# A nanobody against a cupin domain, edit by edit

A histidine stood at one edge of the site, its ring able both to pack and to hydrogen-bond. Beside it lay strands rich in threonine and valine, with an acidic loop nearby. This surface belongs to our target, an (S)-ureidoglycine aminohydrolase cupin domain-containing protein from Actinomycetes.

The target sequence: MSSIRKFDPKTIAVESKPRDDSDAQVWANRLYTSADEKQFHGVWQAAPGVHANLPGQETVVVLEGRATVTGQNGASIDVAAGDLVFVDAGEVATWTVHEQLRKVFVINTP

The starting nanobody: QLQLVESGGGLVQPGGSLRLSCEASGFISNILVMGWYRQAPGKQRELVAFITPGGSTTYADSVKGRFTISRDNAKNTVYLQMNSLRPEDTAIYYCATYVFDPDEGPRVRKYWGKGTPVTVSS

Backbone model:
Amino acid sequence: MSSIRKFDPKTIAVESKPRDDSDAQVWANRLYTSADEKQFHGVWQAAPGVHANLPGQETVVVLEGRATVTGQNGASIDVAAGDLVFVDAGEVATWTVHEQLRKVFVINTP
Amino acid sequence: QLQLVESGGGLVQPGGSLRLSCEASGFISNILVMGWYRQAPGKQRELVAFITPGGSTTYADSVKGRFTISRDNAKNTVYLQMNSLRPEDTAIYYCATYVFDPDEGPRVRKYWGKGTPVTVSS
């Protein structure tokens, strides 16, 4: 089945995700999953805390909040609402959320 | 294996101060984010503060203005200066680190210390 779909990513409902007893709260709405289950697109929201990404290429548009994205060698960038962020497939990034963050994500795994 | 050793906890009166430290040892991979969590009796473990390698910090609202996190990257050590302590700060304080592991399926791993108790009581 094919279709054309439109969402408002700033306001679409997100569902809380199970977490470790010490992890900050995460919400998500996975709006697209490819047939081979290697591509995932949606909206993600997190309370302040540290969130390690899974391996894979990620493209992000930050809608709300602030974070520091730290690469595997410790180099980092600060990101905020309006930023377009690319994490290359070889980079295992850690998102340190300073103010509750909401992002559109597009994840591609090999 | 990485080991985290906390120190500096103890009994203190309200309004007092304590300085926690946590040293990472036995490790050769890249240590990224370091921080502190706490768990009061009957409550879930909660984030207190964390600090990135570049020095960016985040604090729980309940400790802002009273607690200061800092790190010494050369010693792989994180500190928590706790001022103006209140009875509600009573908890076991746990050091946590996020470490890049480059071996077989590169990933970030989270390591925990055993905890150091802090009691704020008159």
């Amino acid at each position: 089945m094919s279709s054309i779909r439109k969402f408002d990513p700033k306001t679409i409902a997100v569902e809380s995700k199970p977490r470790d007893d010490s992890d900050a709260q995460v919400w998500a709405n996975r709006l697209y999953t490819s047939a081979d289950e290697k591509q995932f697109h949606g909206v993600w929201q997190a309370a302040p805390g540290v969130h390690a990404n899974l391996p894979g290429q990620e493209t992000v548009v930050v809608l709300e909040g602030r974070a520091t994205v730290t690469g595997q060698n410790g180099a980092s960038i600060d990101v905020a609402a309006g930023d377009l962020v690319f994490v290359d497939a070889g980079e295992v990034a850690t998102w340190t959320v300073h103010e509750q963050l909401r992002k559109v994500f597009v994840i591609n795994t090999p | 294996q990485l080991q985290l050793v906390e120190s500096g906890g103890g009994l203190v009166q309200p309004g007092g101060s304590l300085r926690l430290s946590c040293e990472a040892s036995g490790f050769i991979s890249n240590i990224l984010v370091m921080g502190w969590y706490r768990q009061a009796p009957g409550k879930q473990r909660e984030l207190v503060a964390f600090i990135t390698p570049g020095g960016s910090t985040t604090y729980a609202d309940s400790v802002k203005g009273r607690f200061t996190i800092s790190r010494d990257n050369a010693k792989n050590t994180v500190y928590l200066q706790m001022n103006s302590l209140r009875p509600e700060d009573t908890a076991i304080y746990y050091c946590a680190t996020y470490v890049f592991d480059p071996d077989e399926g590169p990933r970030v791993r989270k390591y925990w210390g055993k905890g150091t108790p802090v009691t704020v009581s008159s």

Every structure and outcome here was predicted by computer, and none was measured at the bench. Numbering runs sequentially along each chain, without an antibody scheme.

At the start, the binder's CDR2 lay against target T68, T70, T96 and that histidine, H98. Binder V33, F50 and Y98 gathered around target V50, while CDR3 also reached target A52, Q72 and V92. A script chose the edits and applied each set to the running best, initially this nanobody.

## 1. D101S

D101S, in CDR3, was expected to help greatly. Neither side chain held a steady contact with the target, and binder K110 lost its hydrogen bond to target S22, so the contacts did not explain the gain. Shedding a negative charge may have suited the acidic site, or altered the loop's shape. This design became the running best.

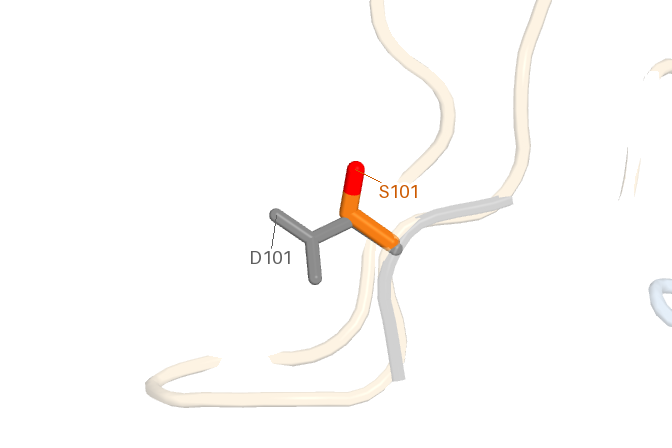
D101S is shown with the old side chain gray and the new one orange; target residues, blue in other close-ups, are too distant to appear. In every panel, a dashed line is a polar contact in that particular model; the description keeps to bonds found in a majority of the models.

## 2. G55D/T58S

With G55D/T58S in CDR2, computed binding went down sharply. Serine still touched target H98 but lacked threonine's hydrogen bond, and position 55 had no lasting contact either way. Binder V33 left target V50, while binder K110 regained its bond to target S22. The missing bond or the added charge could have been responsible.

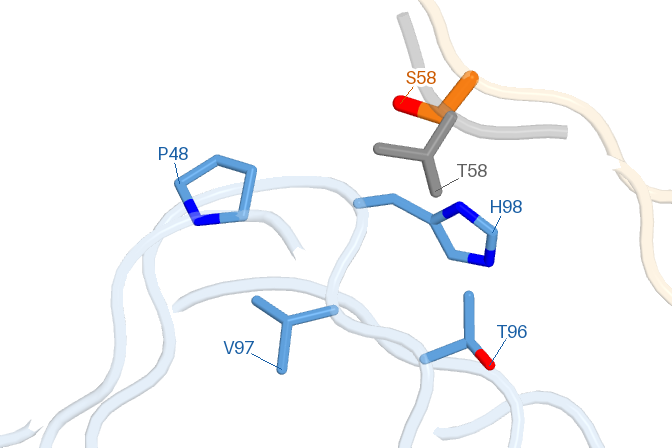
T58S appears beside target P48, T96, V97 and H98.

## 3. F100S

F100S, in CDR3, was expected to give a far weaker binder. The phenylalanine had rested against target Q72 and V92, and with serine the nanobody could not be placed reliably. A small hydroxyl side chain probably could not cover the surface that the ring had buried.

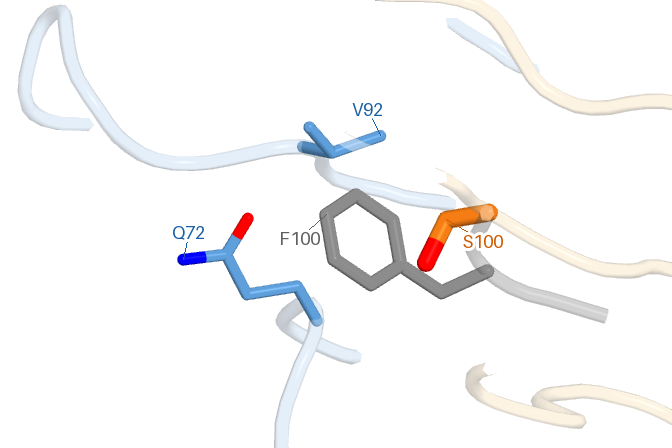
F100S appears with target Q72 and V92.

## 4. S56F/T58N

The CDR2 pair S56F/T58N was expected to hurt badly. The nanobody sat differently, with position 56 moving from target T68 to G74. Binder N58 kept neither the packing nor the hydrogen bond that threonine had made with target H98. Either the new bulk or the lost anchor might have driven the shift.

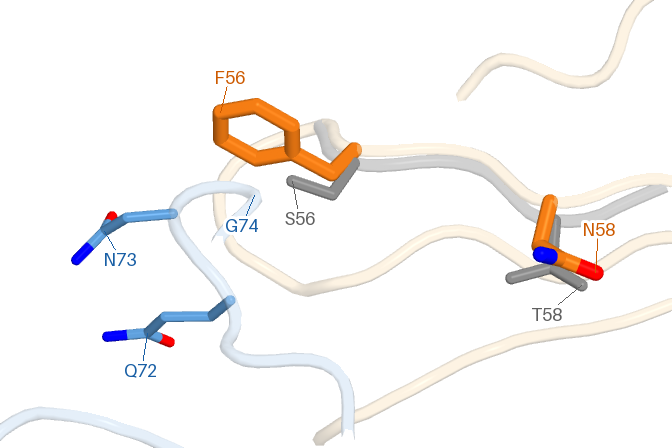
S56F/T58N is shown near target Q72, N73 and G74, with the old binder laid onto the new pose.

## 5. F100H

Computed binding went far down with F100H. Where phenylalanine had covered target Q72 and V92, histidine left no dependable docking arrangement. A ring alone was apparently insufficient: histidine is smaller and more polar, and likely a poorer partner for valine.

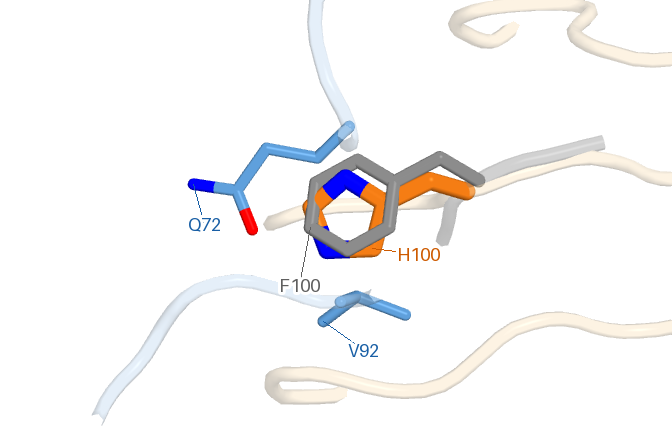
F100H is drawn against target Q72 and V92.

## 6. L32T/T52A

L32T/T52A was expected to be a much weaker binder. L32 in CDR1 had leaned on target T70, and T52 in CDR2 on target T68 and T96. With both shortened, the placement became uncertain, perhaps because too little side chain remained to meet the methyl groups of those threonines.

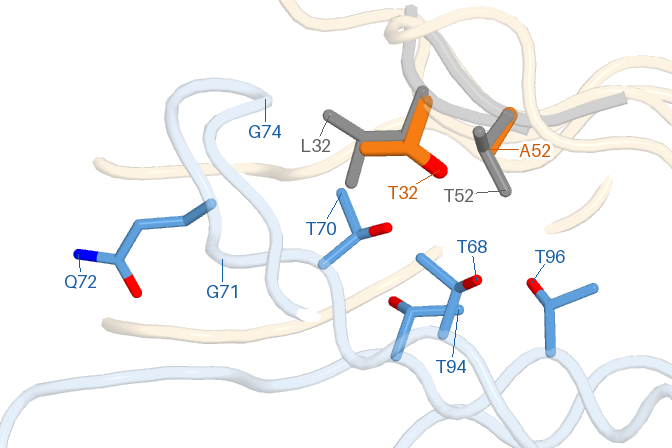
L32T/T52A is laid onto the earlier pose, near target T68, T70 and T96.

## 7. V108Y

V108Y, in CDR3, was expected to hurt severely. Valine had fitted against target A52, whereas tyrosine yielded no convincing complex. The likely reading is that this spot had room for a compact side chain but not a long aromatic one.

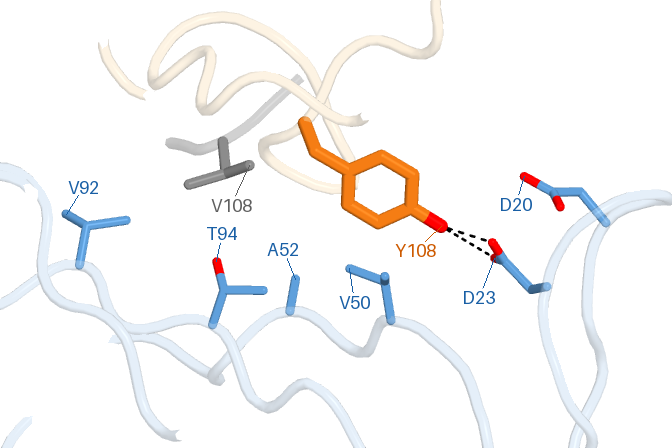
V108Y appears among target D23, V50, A52 and V92.

## 8. Y98V

Y98V sent computed binding steeply down. This CDR3 tyrosine had lain against target V50, and without it the binder's position was unresolved. Valine is hydrophobic too, so the tyrosine's reach, flat face or hydroxyl probably mattered.

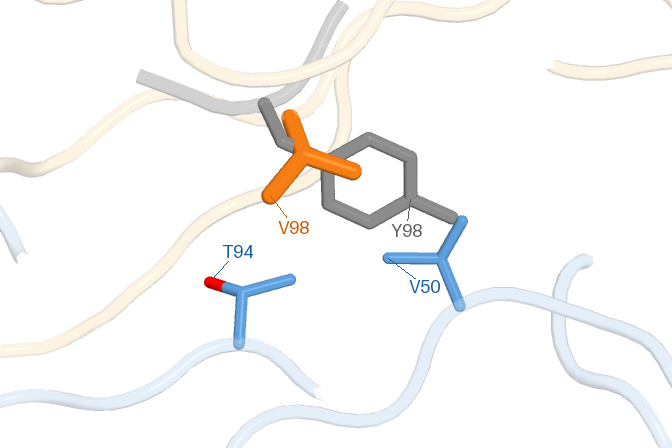
Y98V is shown with target V50 and T94.

## 9. T58G/F100W

The design carrying T58G/F100W was expected to bind far more weakly. Glycine removed the side chain bonded to target H98, while tryptophan enlarged the ring that had met target Q72 and V92. No trustworthy pose emerged, and because the edits came together, tryptophan could not be judged alone.

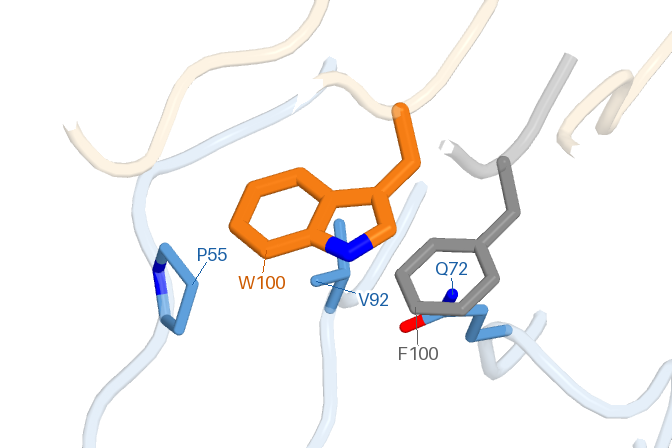
F100W is drawn beside target P55, Q72 and V92.

## 10. T58Y

With T58Y, computed binding went down by a wide margin. Tyrosine touched target P48 as well as H98, and binder F50 also reached that histidine, but threonine's hydrogen bond to it was gone. Extra packing apparently could not replace a small, well-placed polar group.

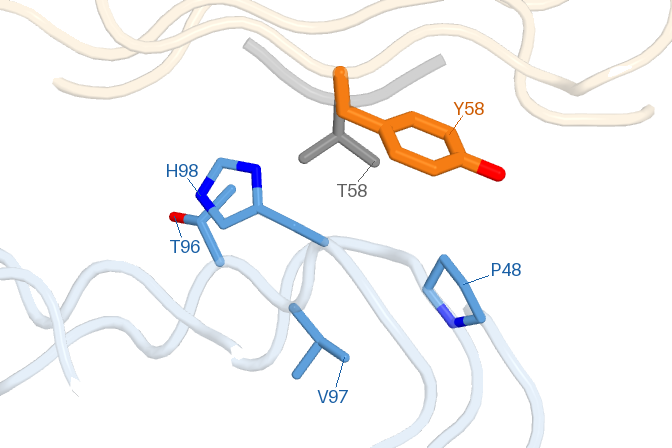
T58Y appears with target P48, T96, V97 and H98.

## 11. V33F/F50M

V33F/F50M was expected to hurt considerably. Both binder residues, in CDR1 and CDR2 respectively, had pressed on target V50, and the edited nanobody found no clear seat. Moving the aromatic ring from one position to the other may have spoiled the fit around that valine.

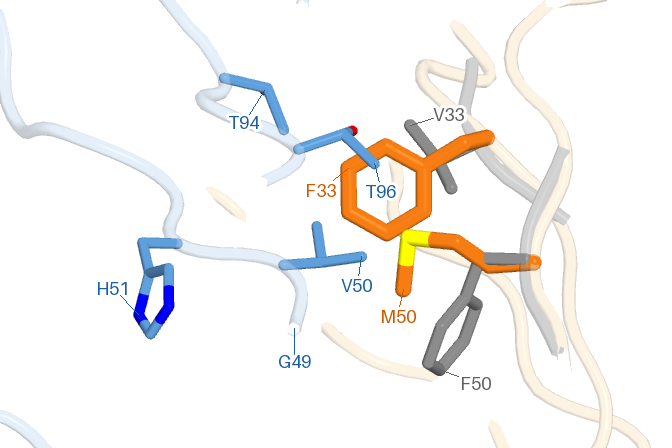
V33F/F50M is overlaid on the earlier pose, beside target G49, V50 and H51.

## 12. S56I/F100T

A much weaker binder was expected from S56I/F100T. Binder S56 had touched target T68, and binder F100 had covered target Q72 and V92; afterwards, the interface was too uncertain to read. Losing the phenylalanine could have sufficed, as in designs 3 and 5, so isoleucine's part stayed unknown.

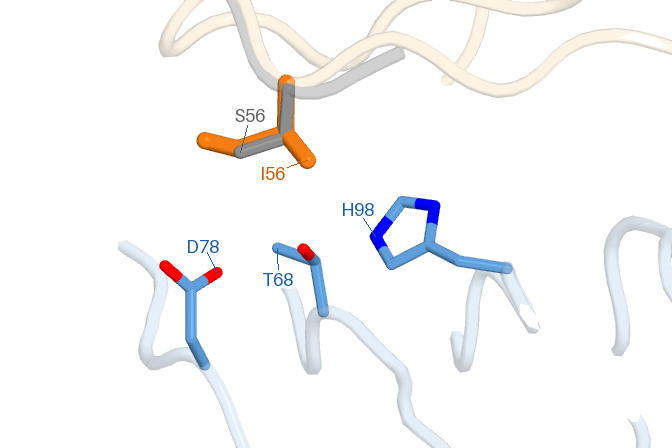
S56I is laid onto the earlier pose, near target T68, D78 and H98.

## 13. T52N/V108E

T52N/V108E brought computed binding far down. Threonine's contacts with target T68 and T96, and valine's with target A52, gave way to an unsettled pose. Both replacements were more polar, and glutamate put a charge where a nonpolar contact had been. Either could have disrupted the packing.

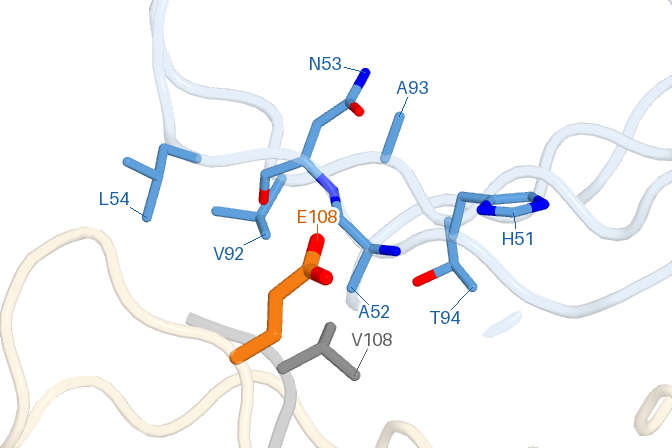
V108E is overlaid on the earlier pose, among target A52, N53 and V92.

## 14. L32Y/T58G

L32Y/T58G was expected to hurt a great deal. A bulky ring replaced the leucine on target T70, and glycine stripped away the hydroxyl that had bonded to target H98. The complex could not be modelled with confidence. Since other designs edited at binder T58 had also suffered, the tyrosine was not necessarily to blame.

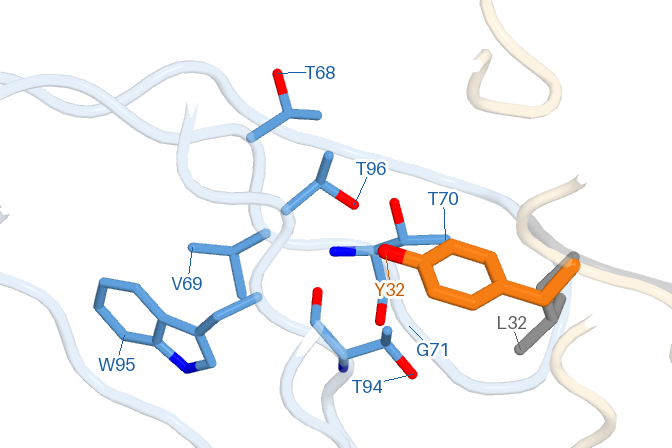
L32Y is placed on the earlier pose, near target T68, T70, T94 and T96.

## 15. S56H/F100S

For S56H/F100S, computed binding went down heavily. The original residues had met target T68, Q72 and V92, but the new pair gave no reliable orientation. F100S had already done this alone, so the result said little about histidine.

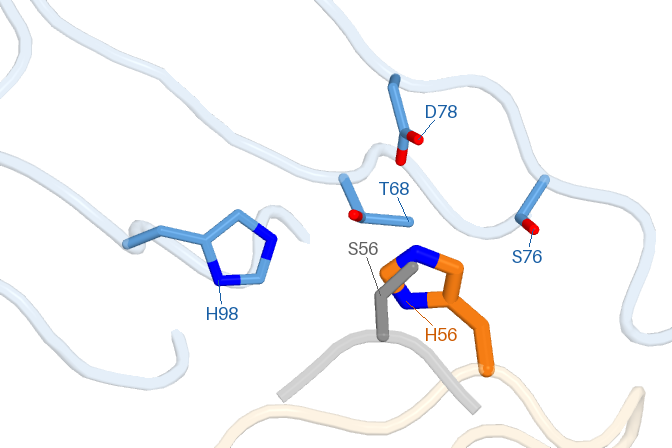
S56H appears beside target T68, S76, D78 and H98.

## 16. P53N/G54N

P53N/G54N, in CDR2, was expected to give a stronger binder. Proline had rested on target T70, and glycine had made no steady contact. Now binder N53 hydrogen-bonded to target S76 and the backbone of G74, while binder N54 lay against target S76 and bonded to D78.

Elsewhere, binder N30 gained a hydrogen bond to the backbone of target N73, and binder Y37 and Y98 gained bonds to target D23, although binder V33 left target V50. Amides can both donate and accept hydrogen bonds, which plausibly suited this polar strand, but neither edit could be credited alone. Both joined D101S in the running best.

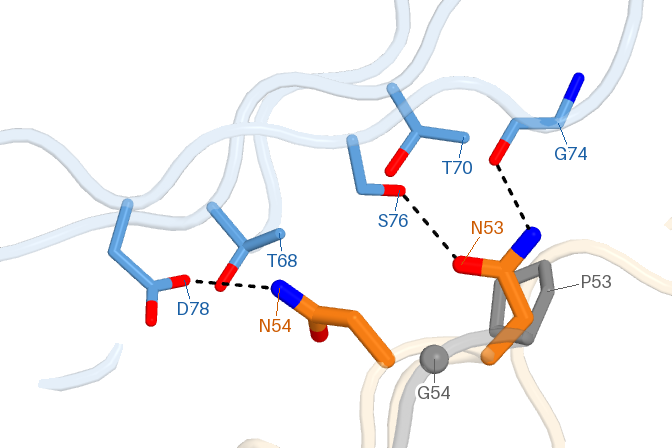
P53N/G54N is shown with target T68, T70, G74, S76 and D78.

## 17. F50Q/V108Y

F50Q/V108Y was expected to give a far weaker binder than the new running best. Binder F50 had covered target G49 and V50, while binder V108 had touched target A52 and made a backbone hydrogen bond to target N53. No credible pose remained. V108Y had already been costly alone, leaving glutamine's share unclear.

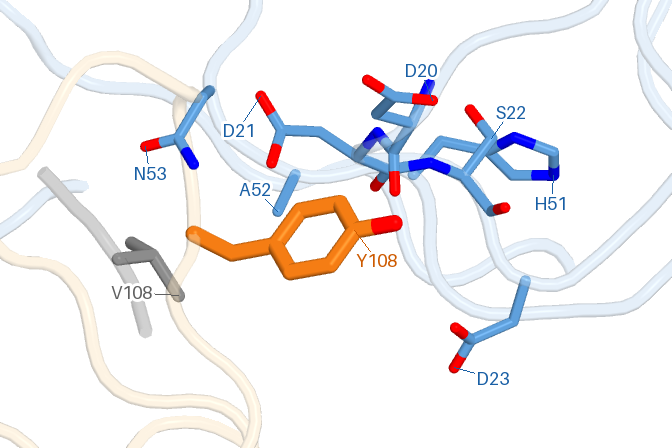
V108Y is laid onto the earlier pose, near target D21, D23, A52 and N53.

## 18. N53P/N54D

Computed binding went down with N53P/N54D. Proline packed against target T70 and G74 but lacked asparagine's hydrogen bonds. Aspartate still touched target S76, yet set a negative charge beside target D78. Binder V33 and S56 recovered some packing, while binder N30, Y37 and S56 lost bonds to target N73, D23 and D78, respectively. Repulsion and a thinner hydrogen-bond network may both have contributed, and the running best stayed unchanged.

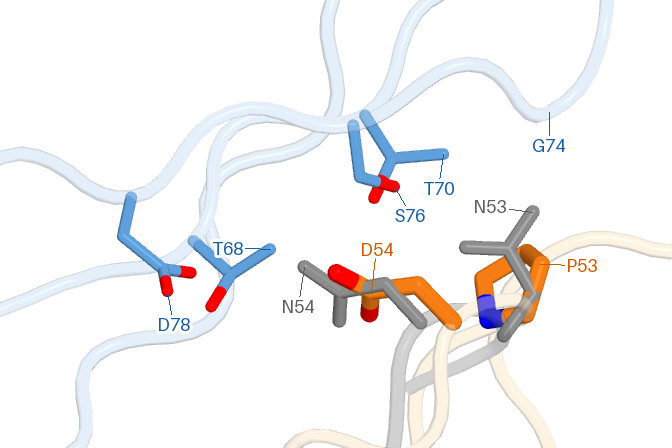
N53P/N54D appears beside target T68, T70, G74, S76 and D78.

## What the target wanted

The best design overall carried P53N/G54N/D101S. Its interface was confidently modelled, and it was expected to be a far stronger binder than the start.

Its sequence: QLQLVESGGGLVQPGGSLRLSCEASGFISNILVMGWYRQAPGKQRELVAFITNNGSTTYADSVKGRFTISRDNAKNTVYLQMNSLRPEDTAIYYCATYVFSPDEGPRVRKYWGKGTPVTVSS

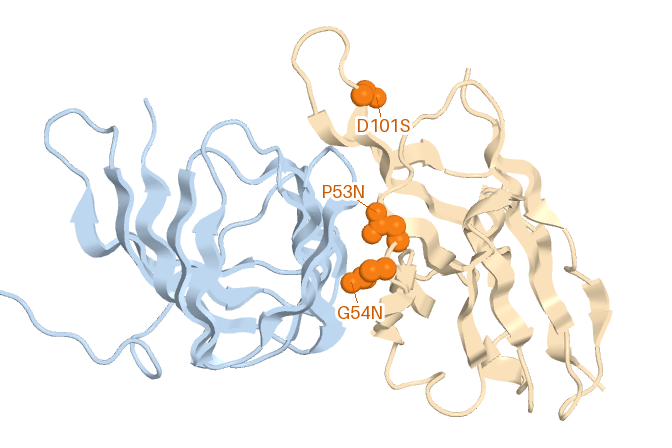
The whole final complex shows the target in pale blue and the binder in pale orange, with the side chains from P53N/G54N/D101S as orange spheres.

The predictions favored keeping the binder's nonpolar contacts: phenylalanine at 100 against target Q72 and V92, tyrosine at 98 over target V50, and compact valine at 108 on target A52. They also favored threonine at 58, hydrogen-bonded to target H98. Single edits supported each of these. Binder L32 and T52 on the target's threonines, and binder F50 on target V50, also seemed worth keeping, though they were changed only in paired edits.

Around that centre, the predictions favored neutral polar side chains: asparagines together at binder 53 and 54, facing target G74, S76 and D78, and serine over aspartate at binder 101. The final salt bridge from binder R107 to target D21 went untested. The predictions disfavored shrinking the CDR3 aromatics, putting tyrosine at binder 58 or 108 and, less certainly, placing an acid beside target D78.